Target, a Roadblock/LAMTOR2 domain-containing protein from a Euryarchaeota archaeon: MIEDLLEQISNNSSVESCGIFDLNGLLIVSSGNKDHLDKISNSMHRILDENSKQFHSLDVEPINCITLIGEKGITLFWPLKESSALVLKIDGEGNLGMIRKQISELIPRIESLI

Starting design, a 75-residue minibinder: SAQEQVAGSRSREFGAPFVPAPIPRREGETPDETFERARRFVGREPKPRMFIESENAVIPVAESTPALRARIAAQ

Folding the sequences together gives this model.
């Protein structure tokens, strides 16, 4: 079930890979090239943890997405329930808005399956 | 985006890290519209860019933040 959903996400030609990680950084399920997904997840969780007081003082909680635009492509990170996370790698900036919208609409279903 | 560059420079004056002010979502604005407005506000420099999002705001983060730079390099 969740595996089928990740496969649907990675069928988008702009999506290089995606994966879901648990609170300990263990990969639960992935689709596509899983290189570096674990490093990305761990780095984003660390950013959230280390800056949680600042986010609270700025009144911007909860954080529900981090977008990293880099030279090799774009990485998207969605915190999920129980400190799990969805990580998505995209080739370039094409369709970023559409992908962000599609995934954000899927988050409740993803959370129900994990 | 000149305002964000000036804000980043001011944080170095005290030696403390600086987090840019959140860009609040406007009434009737979708999350994607807020995100794109934040991207336009930041411009193309510095690179790479990170955007941290909640229901009510987008926080653009410049690479001058040491902790962020280390995390980006891990990609």
């Amino acid at each position: 079930m969740i595996e089928d959903l990740l496969e649907q996400i990675s069928n988008n030609s702009s999506v290089e890979s995606c994966g879901i990680f648990d609170l300990n950084g263990l990969l639960i399920v992935s689709s596509g090239n899983k290189d570096h997904l674990d490093k990305i997840s761990n780095s984003m969780h660390r950013i959230l943890d280390e800056n949680s007081k600042q986010f609270h003082s700025l009144d911007v909680e909860p954080i529900n997405c981090i977008t990293l635009i880099g030279e090799k492509g774009i990485t998207l990170f969605w915190p999920l329930k129980e400190s799990s996370a969805l990580v998505l790698k995209i080739d370039g900036e094409g369709n970023l808005g559409m992908i962000r919208k599609q995934i954000s609409e899927l988050i409740p279903r993803i959370e129900s399956l994990i | 985006s000149a305002q964000e560059q000036v804000a980043g420079s001011r944080s170095r004056e005290f030696g403390a890290p600086f987090v840019p002010a959140p860009i609040p979502r406007r009434e009737g604005e979708t999350p994607d519209e807020t995100f794109e407005r934040a991207r336009r506000f930041v411009g193309r420099e510095p690179k790479p860019r990170m955007f941290i999002e909640s229901e009510n705001a987008v926080i653009p983060v410049a690479e001058s933040t040491p902790a962020l730079r280390a995390r980006i390099a891990a990609q």

The site centres on a target strand, N64 to G70, which pairs with the binder's second strand through backbone hydrogen bonds from binder R49, F51 and E53. On one side, the binder covers the hydrophobic target residues I47, F55, V60, I63 and I66. On the other, binder F35 rests on target T67, L96 and R100, among salt bridges to target E93 and R100.

Structures and binding changes alike are computed, not measured in the lab. Each round modifies the reference, the best design so far, beginning with the starting design. All substitutions are in the binder.

## Round 1: P48L

Binder P48, in the second strand, only grazes target I69 and G70. The predicted outcome for P48L is a large gain of affinity. Leucine packs against target L68, and binder R44 and K47 gain contacts with target E93 and E71, although a few contacts elsewhere lapse. Leucine probably both covers hydrophobic surface and suits a strand better than proline. This variant becomes the reference.

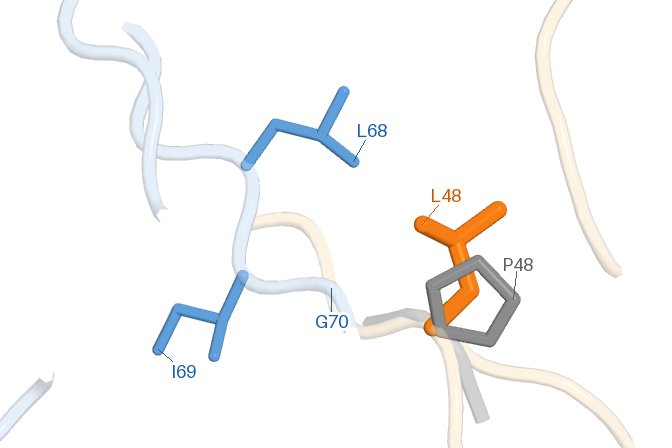
P48L beside target L68, I69 and G70, with the old side chain gray, the new one orange and target residues blue. Only one of the repeated predictions is pictured each time, with dashes for its possible hydrogen bonds; the description keeps to bonds found in a majority of the models.

## Round 2: L48Y+R49K+I59L

Binder L48 contacts target L68, R49 pairs with target I69 and bridges to E93, and I59 lies on target F55 and V60. The takeaway is that predicted binding deteriorates. Tyrosine trades L68 for a hydrogen bond to target E71, lysine keeps the pairing without the salt bridge, and L59 adds target L58. The lost L68 and E93 contacts may be responsible, but the effects cannot be separated.

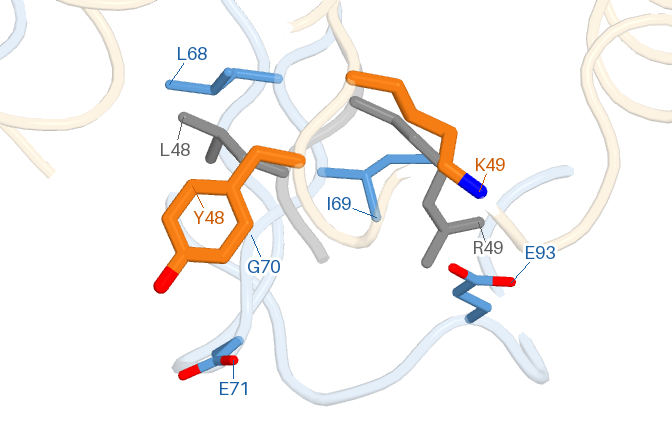
R49K and L48Y with target L68, I69, E71 and E93.

## Round 3: F14W

Binder F14, in the first helix, has no stable target contact. Computed affinity following F14W turns out essentially unchanged. Tryptophan only brushes target L68, so its larger ring apparently buries little extra surface, and it is not kept.

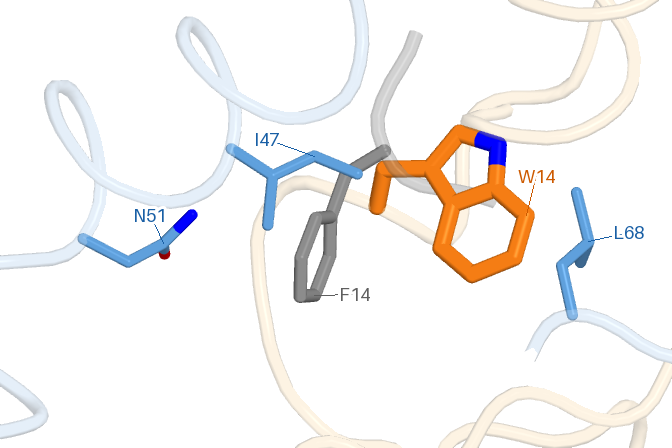
F14W with target I47, N51 and L68.

## Round 4: R44K+E53Y+E55M

Binder R44 forms a salt bridge with target E93, and E55 skims target P62 and N64. The binder's E53 side chain hydrogen-bonds to target T67 and bridges to R100. The mutant is expected to bind less avidly than the reference. The pose shifts, and Y53 keeps the strand pairing but loses both polar links. M55 gains a backbone hydrogen bond to target N64, while binder positions 39, 44 and 49 lose their bridges to E93. Lost charge pairing is a plausible cause.

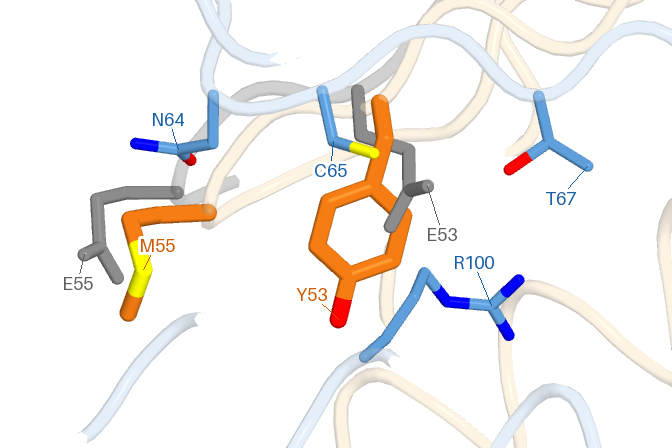
E53Y and E55M with target N64, C65, T67 and R100.

## Round 5: K47Y+L48E+S54Q

Binder K47 forms a salt bridge with target E71, L48 lies against target L68, and S54 touches target V60 and hydrogen-bonds to its backbone. Set against the reference, the variant is predicted to bind more weakly. Y47 and E48 hardly reach the target. Q54 adds a bond to the target D59 backbone, while binder N56 loses its own. Giving up both a salt bridge and hydrophobic packing probably contributes.

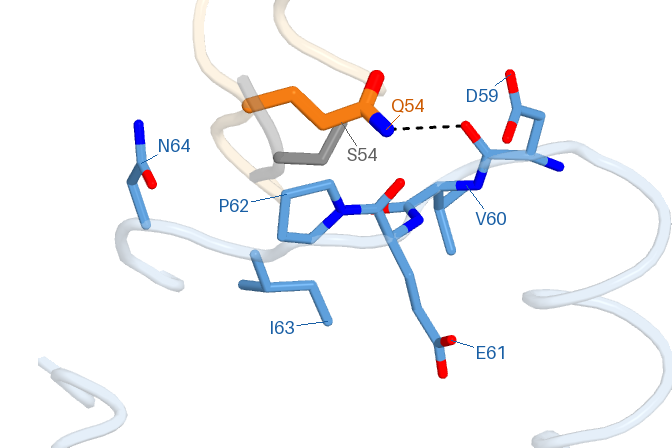
S54Q beside target residues D59 to N64.

## Round 6: F18D+K47N+E55L

Binder F18 has no lasting target contact, K47 pairs with target E71, and E55 lies at the fringe of target P62 and N64. The predicted outcome is a large loss of affinity. The pose shifts, N47 loses E71, and L55 settles on target N64. These contacts do not explain so large a loss; a charge replacing F18 may disturb the binder's own fold.

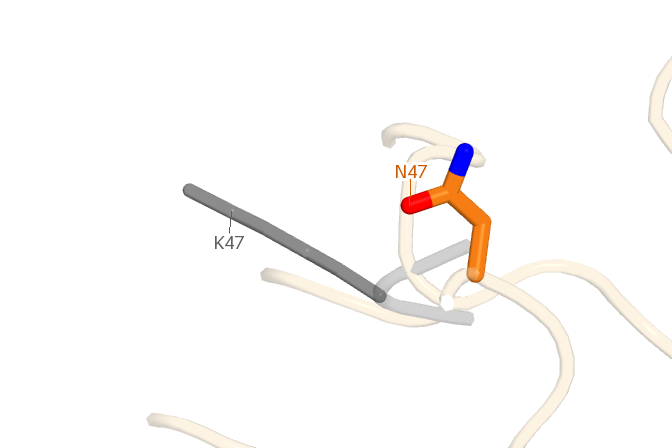
K47N, with the old binder laid onto the new pose and no target residue near enough to draw.

## Round 7: P22L+M50V+E55D

Binder P22 contacts target L58, M50 lies on target I47 and I66, and E55 grazes target P62 and N64. The takeaway here is that predicted binding improves. L22 makes only glancing contact, V50 packs against target L68, and D55 hydrogen-bonds to target N64, though binder E53 loses its bond to T67. Valine's preference for strands or aspartate's shorter reach could help, but neither is isolated. All three substitutions enter the reference.

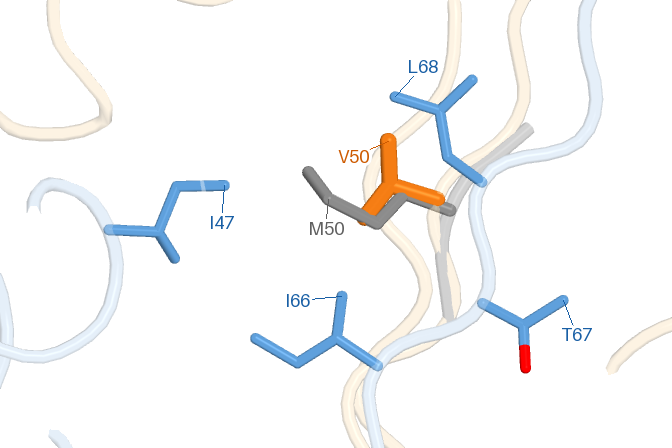
M50V with target I47, I66, T67 and L68.

## Round 8: S54F

Binder S54 ends the second strand, bonded to the backbone of target V60. Modelled affinity following S54F turns out lower. Phenylalanine touches target F55, V60, P62 and I63, but the hydrogen bond is gone and binder I59 leaves V60. Despite its wider contact, the ring probably crowds a spot suited to a small polar residue.

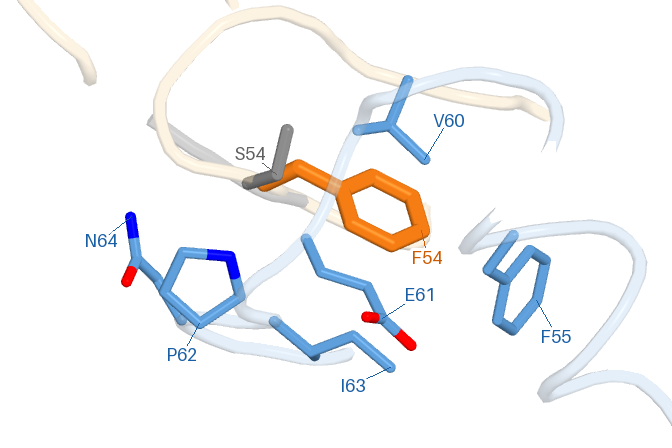
S54F with target F55, V60, P62 and I63.

## Round 9: I59L

Binder I59, in the third strand, rests on target F55 and V60. The I59L mutant is expected to bind much as the reference does. Leucine keeps F55 but loses V60, and binder S54 loses its hydrogen bond, which suggests that neither lost contact is essential. The reference stands.

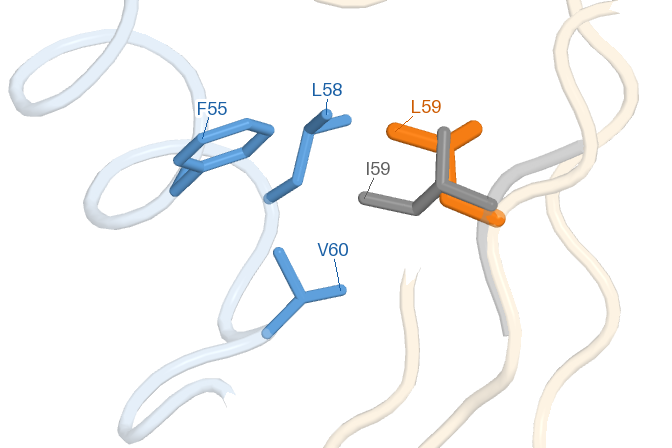
I59L with target F55, L58 and V60.

## Round 10: N56D

Binder N56, in a loop, hydrogen-bonds to the backbone of target D59. Side by side, the N56D variant and the reference are predicted to bind about equally. Aspartate loses the bond, which may be worth little where water can replace it. N56 stays.

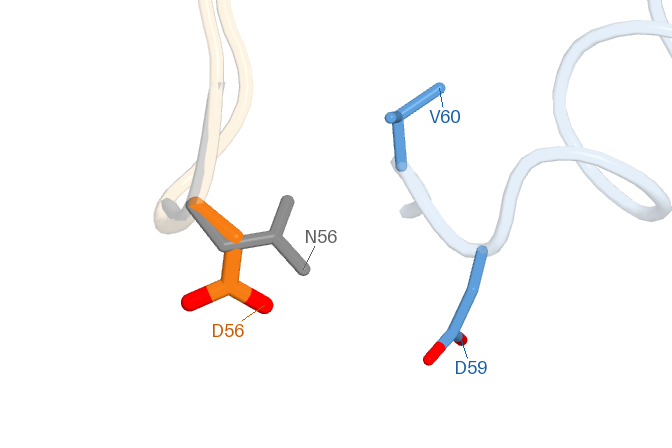
N56D with target D59 and V60.

## Round 11: R49V+F51N+A57W

Binder R49 and F51 pair with target I69 and T67, respectively, and both lean on I69. R49 also bridges to target E93, while A57 just reaches target V60. The predicted outcome is a large loss of affinity. The variant cannot be placed reliably, so its contacts are unknown. Stripping side-chain support from the paired strand is a likely cause, although the bulky tryptophan may also interfere.

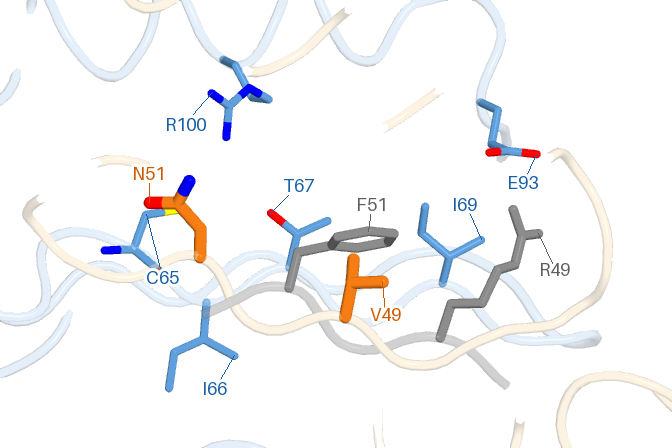
F51N and R49V, laid onto the earlier pose, with target T67, I69, E93 and R100.

## Round 12: F14W

In the current reference, binder F14 lightly touches target L68. The takeaway for F14W is that predicted binding holds steady. Tryptophan finds no stable contact, again suggesting that extra bulk offers nothing here, and F14 stays.

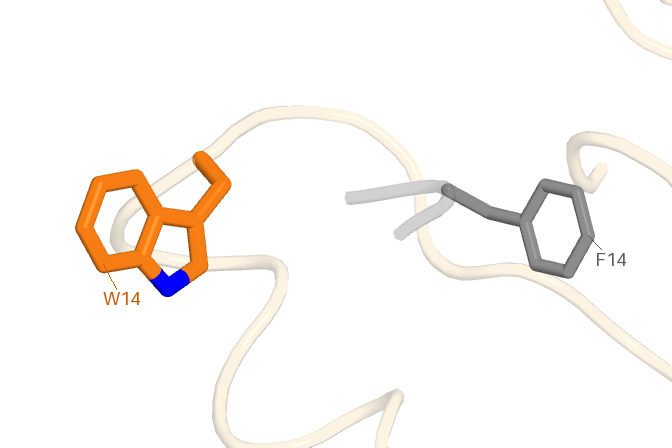
F14W, with the old binder laid onto the new pose and no target residue within drawing range.

## Round 13: Q5R+V6I+E13T

In the first helix, binder Q5 and V6 contact target Q54, while E13 hydrogen-bonds to target S43 and bridges to R46. Computed affinity turns out about the same. None of the new residues holds a target contact, so these interactions appear to contribute little to this reference, which is retained.

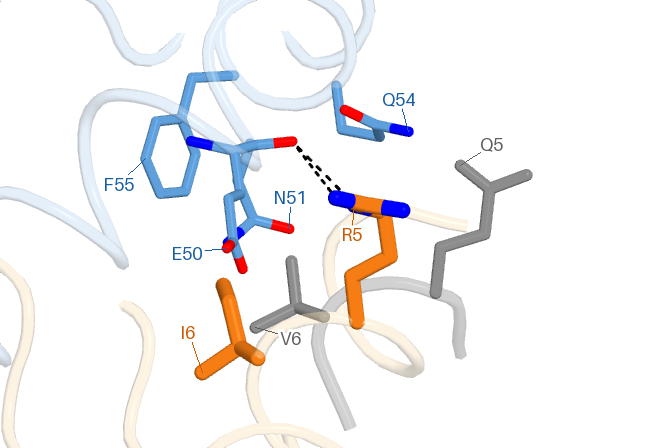
V6I and Q5R, with the old binder laid onto the new pose, near target E50, N51, Q54 and F55.

## Round 14: D55S

Binder D55 hydrogen-bonds to target N64. The D55S mutant is expected to bind about as avidly as the reference. Serine merely skims target P62 and N64, which argues against the D55 bond as the main source of the gain in round 7. D55 stays.

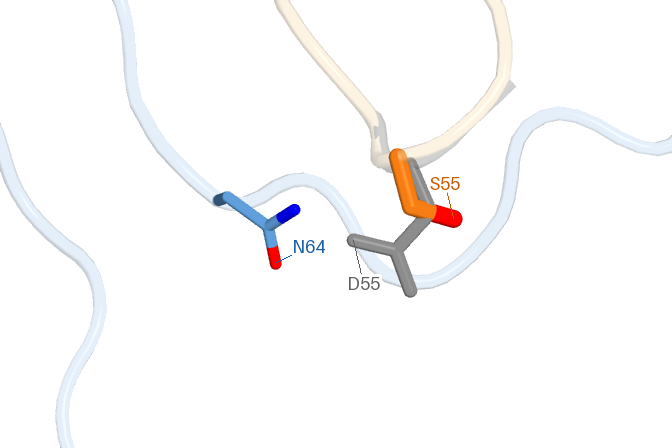
D55S with target N64.

## Round 15: E13T

Binder E13, linked to target S43 and R46, now changes alone. Compared with the reference, the E13T variant is predicted to bind about the same. Threonine gives up both links and only brushes target I47 and E50. The salt bridge may be too exposed to matter much, and the reference is unchanged.

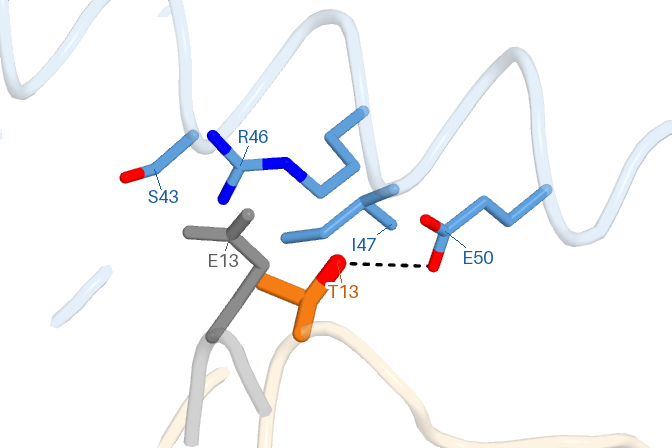
E13T with target S43, R46, I47 and E50.

## Round 16: Q3F+E13Q+L22F

Binder Q3 grazes target L58, L22 grazes target L58 and V60, and E13 engages target S43 and R46. The predicted outcome is no appreciable change in affinity. F3 and Q13 make no lasting contact, F22 packs against target V60, and binder S54 loses its hydrogen bond. These changes may be minor or may cancel, and none is kept.

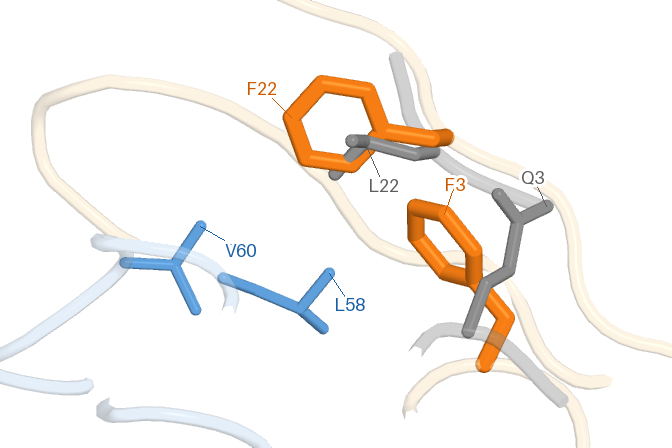
Q3F and L22F with target L58 and V60.

## Round 17: S54I

Binder S54 sits against target V60 and bonds to its backbone. The takeaway for S54I is that predicted binding deteriorates sharply. No reliable complex emerges. Since the serine's hydrogen bond lapses harmlessly in rounds 9 and 16, crowding is the likelier cause. That also fits the results with glutamine and phenylalanine, and isoleucine's branch next to the backbone may be especially awkward.

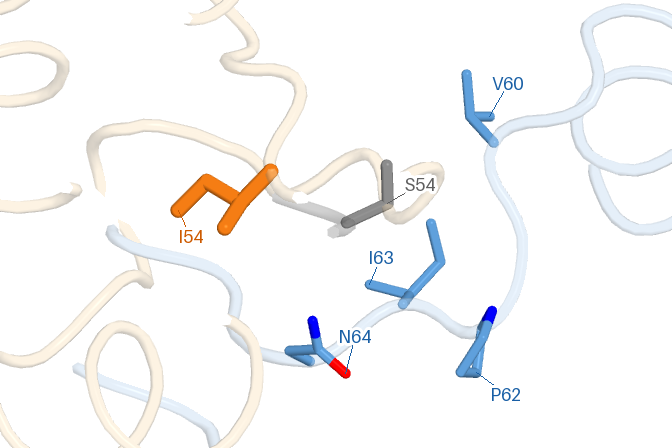
S54I, laid onto the earlier pose, with target V60, P62, I63 and N64.

## Round 18: R10V

Binder R10, in the first helix, has no consistent target contact. Predicted affinity following R10V turns out higher. Valine packs against target I47, as does binder E13, while binder V6 reaches target F55 and R12 bridges to target E50. Binder V50 and I59 lose target L68 and V60, respectively. A compact hydrophobic side chain probably lets the helix settle against the target. This variant becomes the reference.

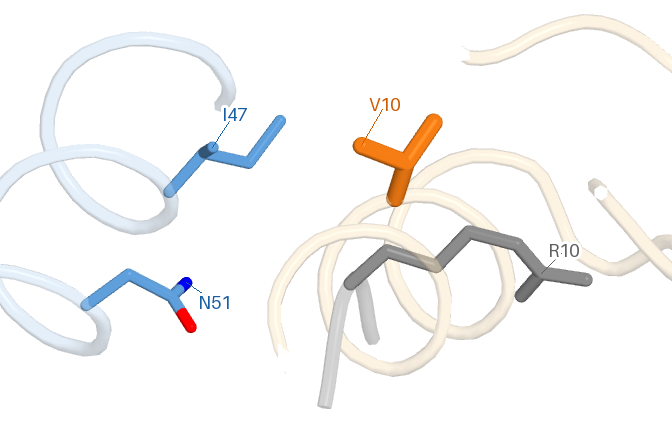
R10V with target I47 and N51.

## Round 19: F14G

Binder F14 now lies on target M44 and L68. The F14G mutant is expected to bind much as the reference does. Glycine loses both contacts, and binder S54 loses its hydrogen bond. The contacts do not explain this tolerance, though it agrees with the neutral F14W results. F14 stays.

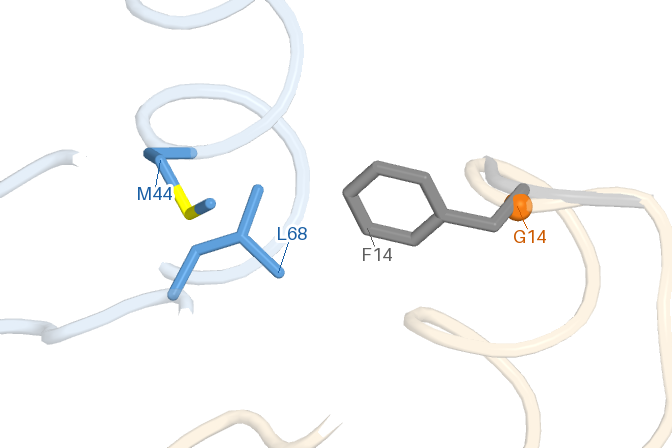
F14G with target M44 and L68.

## Final design and target preferences

The best design overall comes from round 18. It carries R10V+P22L+P48L+M50V+E55D and is predicted to bind far better than the starting design.

Final sequence: SAQEQVAGSVSREFGAPFVPALIPRREGETPDETFERARRFVGREPKLRVFIESDNAVIPVAESTPALRARIAAQ

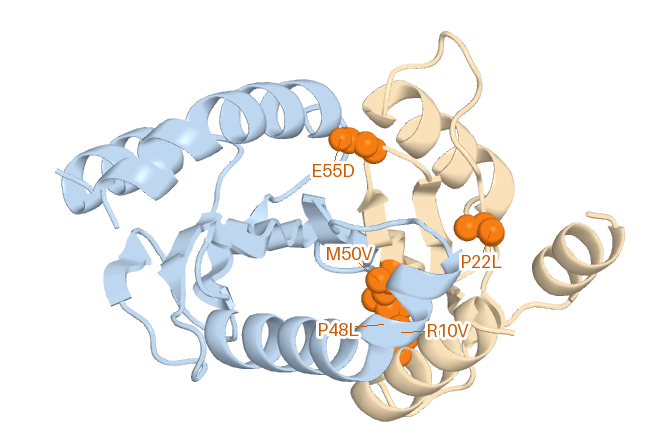
The final complex, with the target pale blue, the binder pale orange and side chains that differ from the start as orange spheres.

The predictions favor a binder strand paired with target N64 to I69 and supported by hydrophobic side chains. The clearest gains come from aliphatic residues: leucine at binder position 48 against target L68, and valine at position 10 against target I47. Binder F51 covers target I69, while R49 and E53 complement the charges of target E93 and R100, although the evidence for these three comes from combined substitutions. Binder D32, F35 and I52 make the same contacts in the starting and final designs but are untested.

Position 54 favors a small residue, with serine the best of those tried beside target V60. Binder positions 13, 14, 55, 56 and 59 tolerate the single substitutions tested, even when contacts disappear. The predictions argue against bulk at position 54, proline at position 48, and combinations that strip the paired strand of its hydrophobic packing or remove salt bridges to target E71, E93 and R100.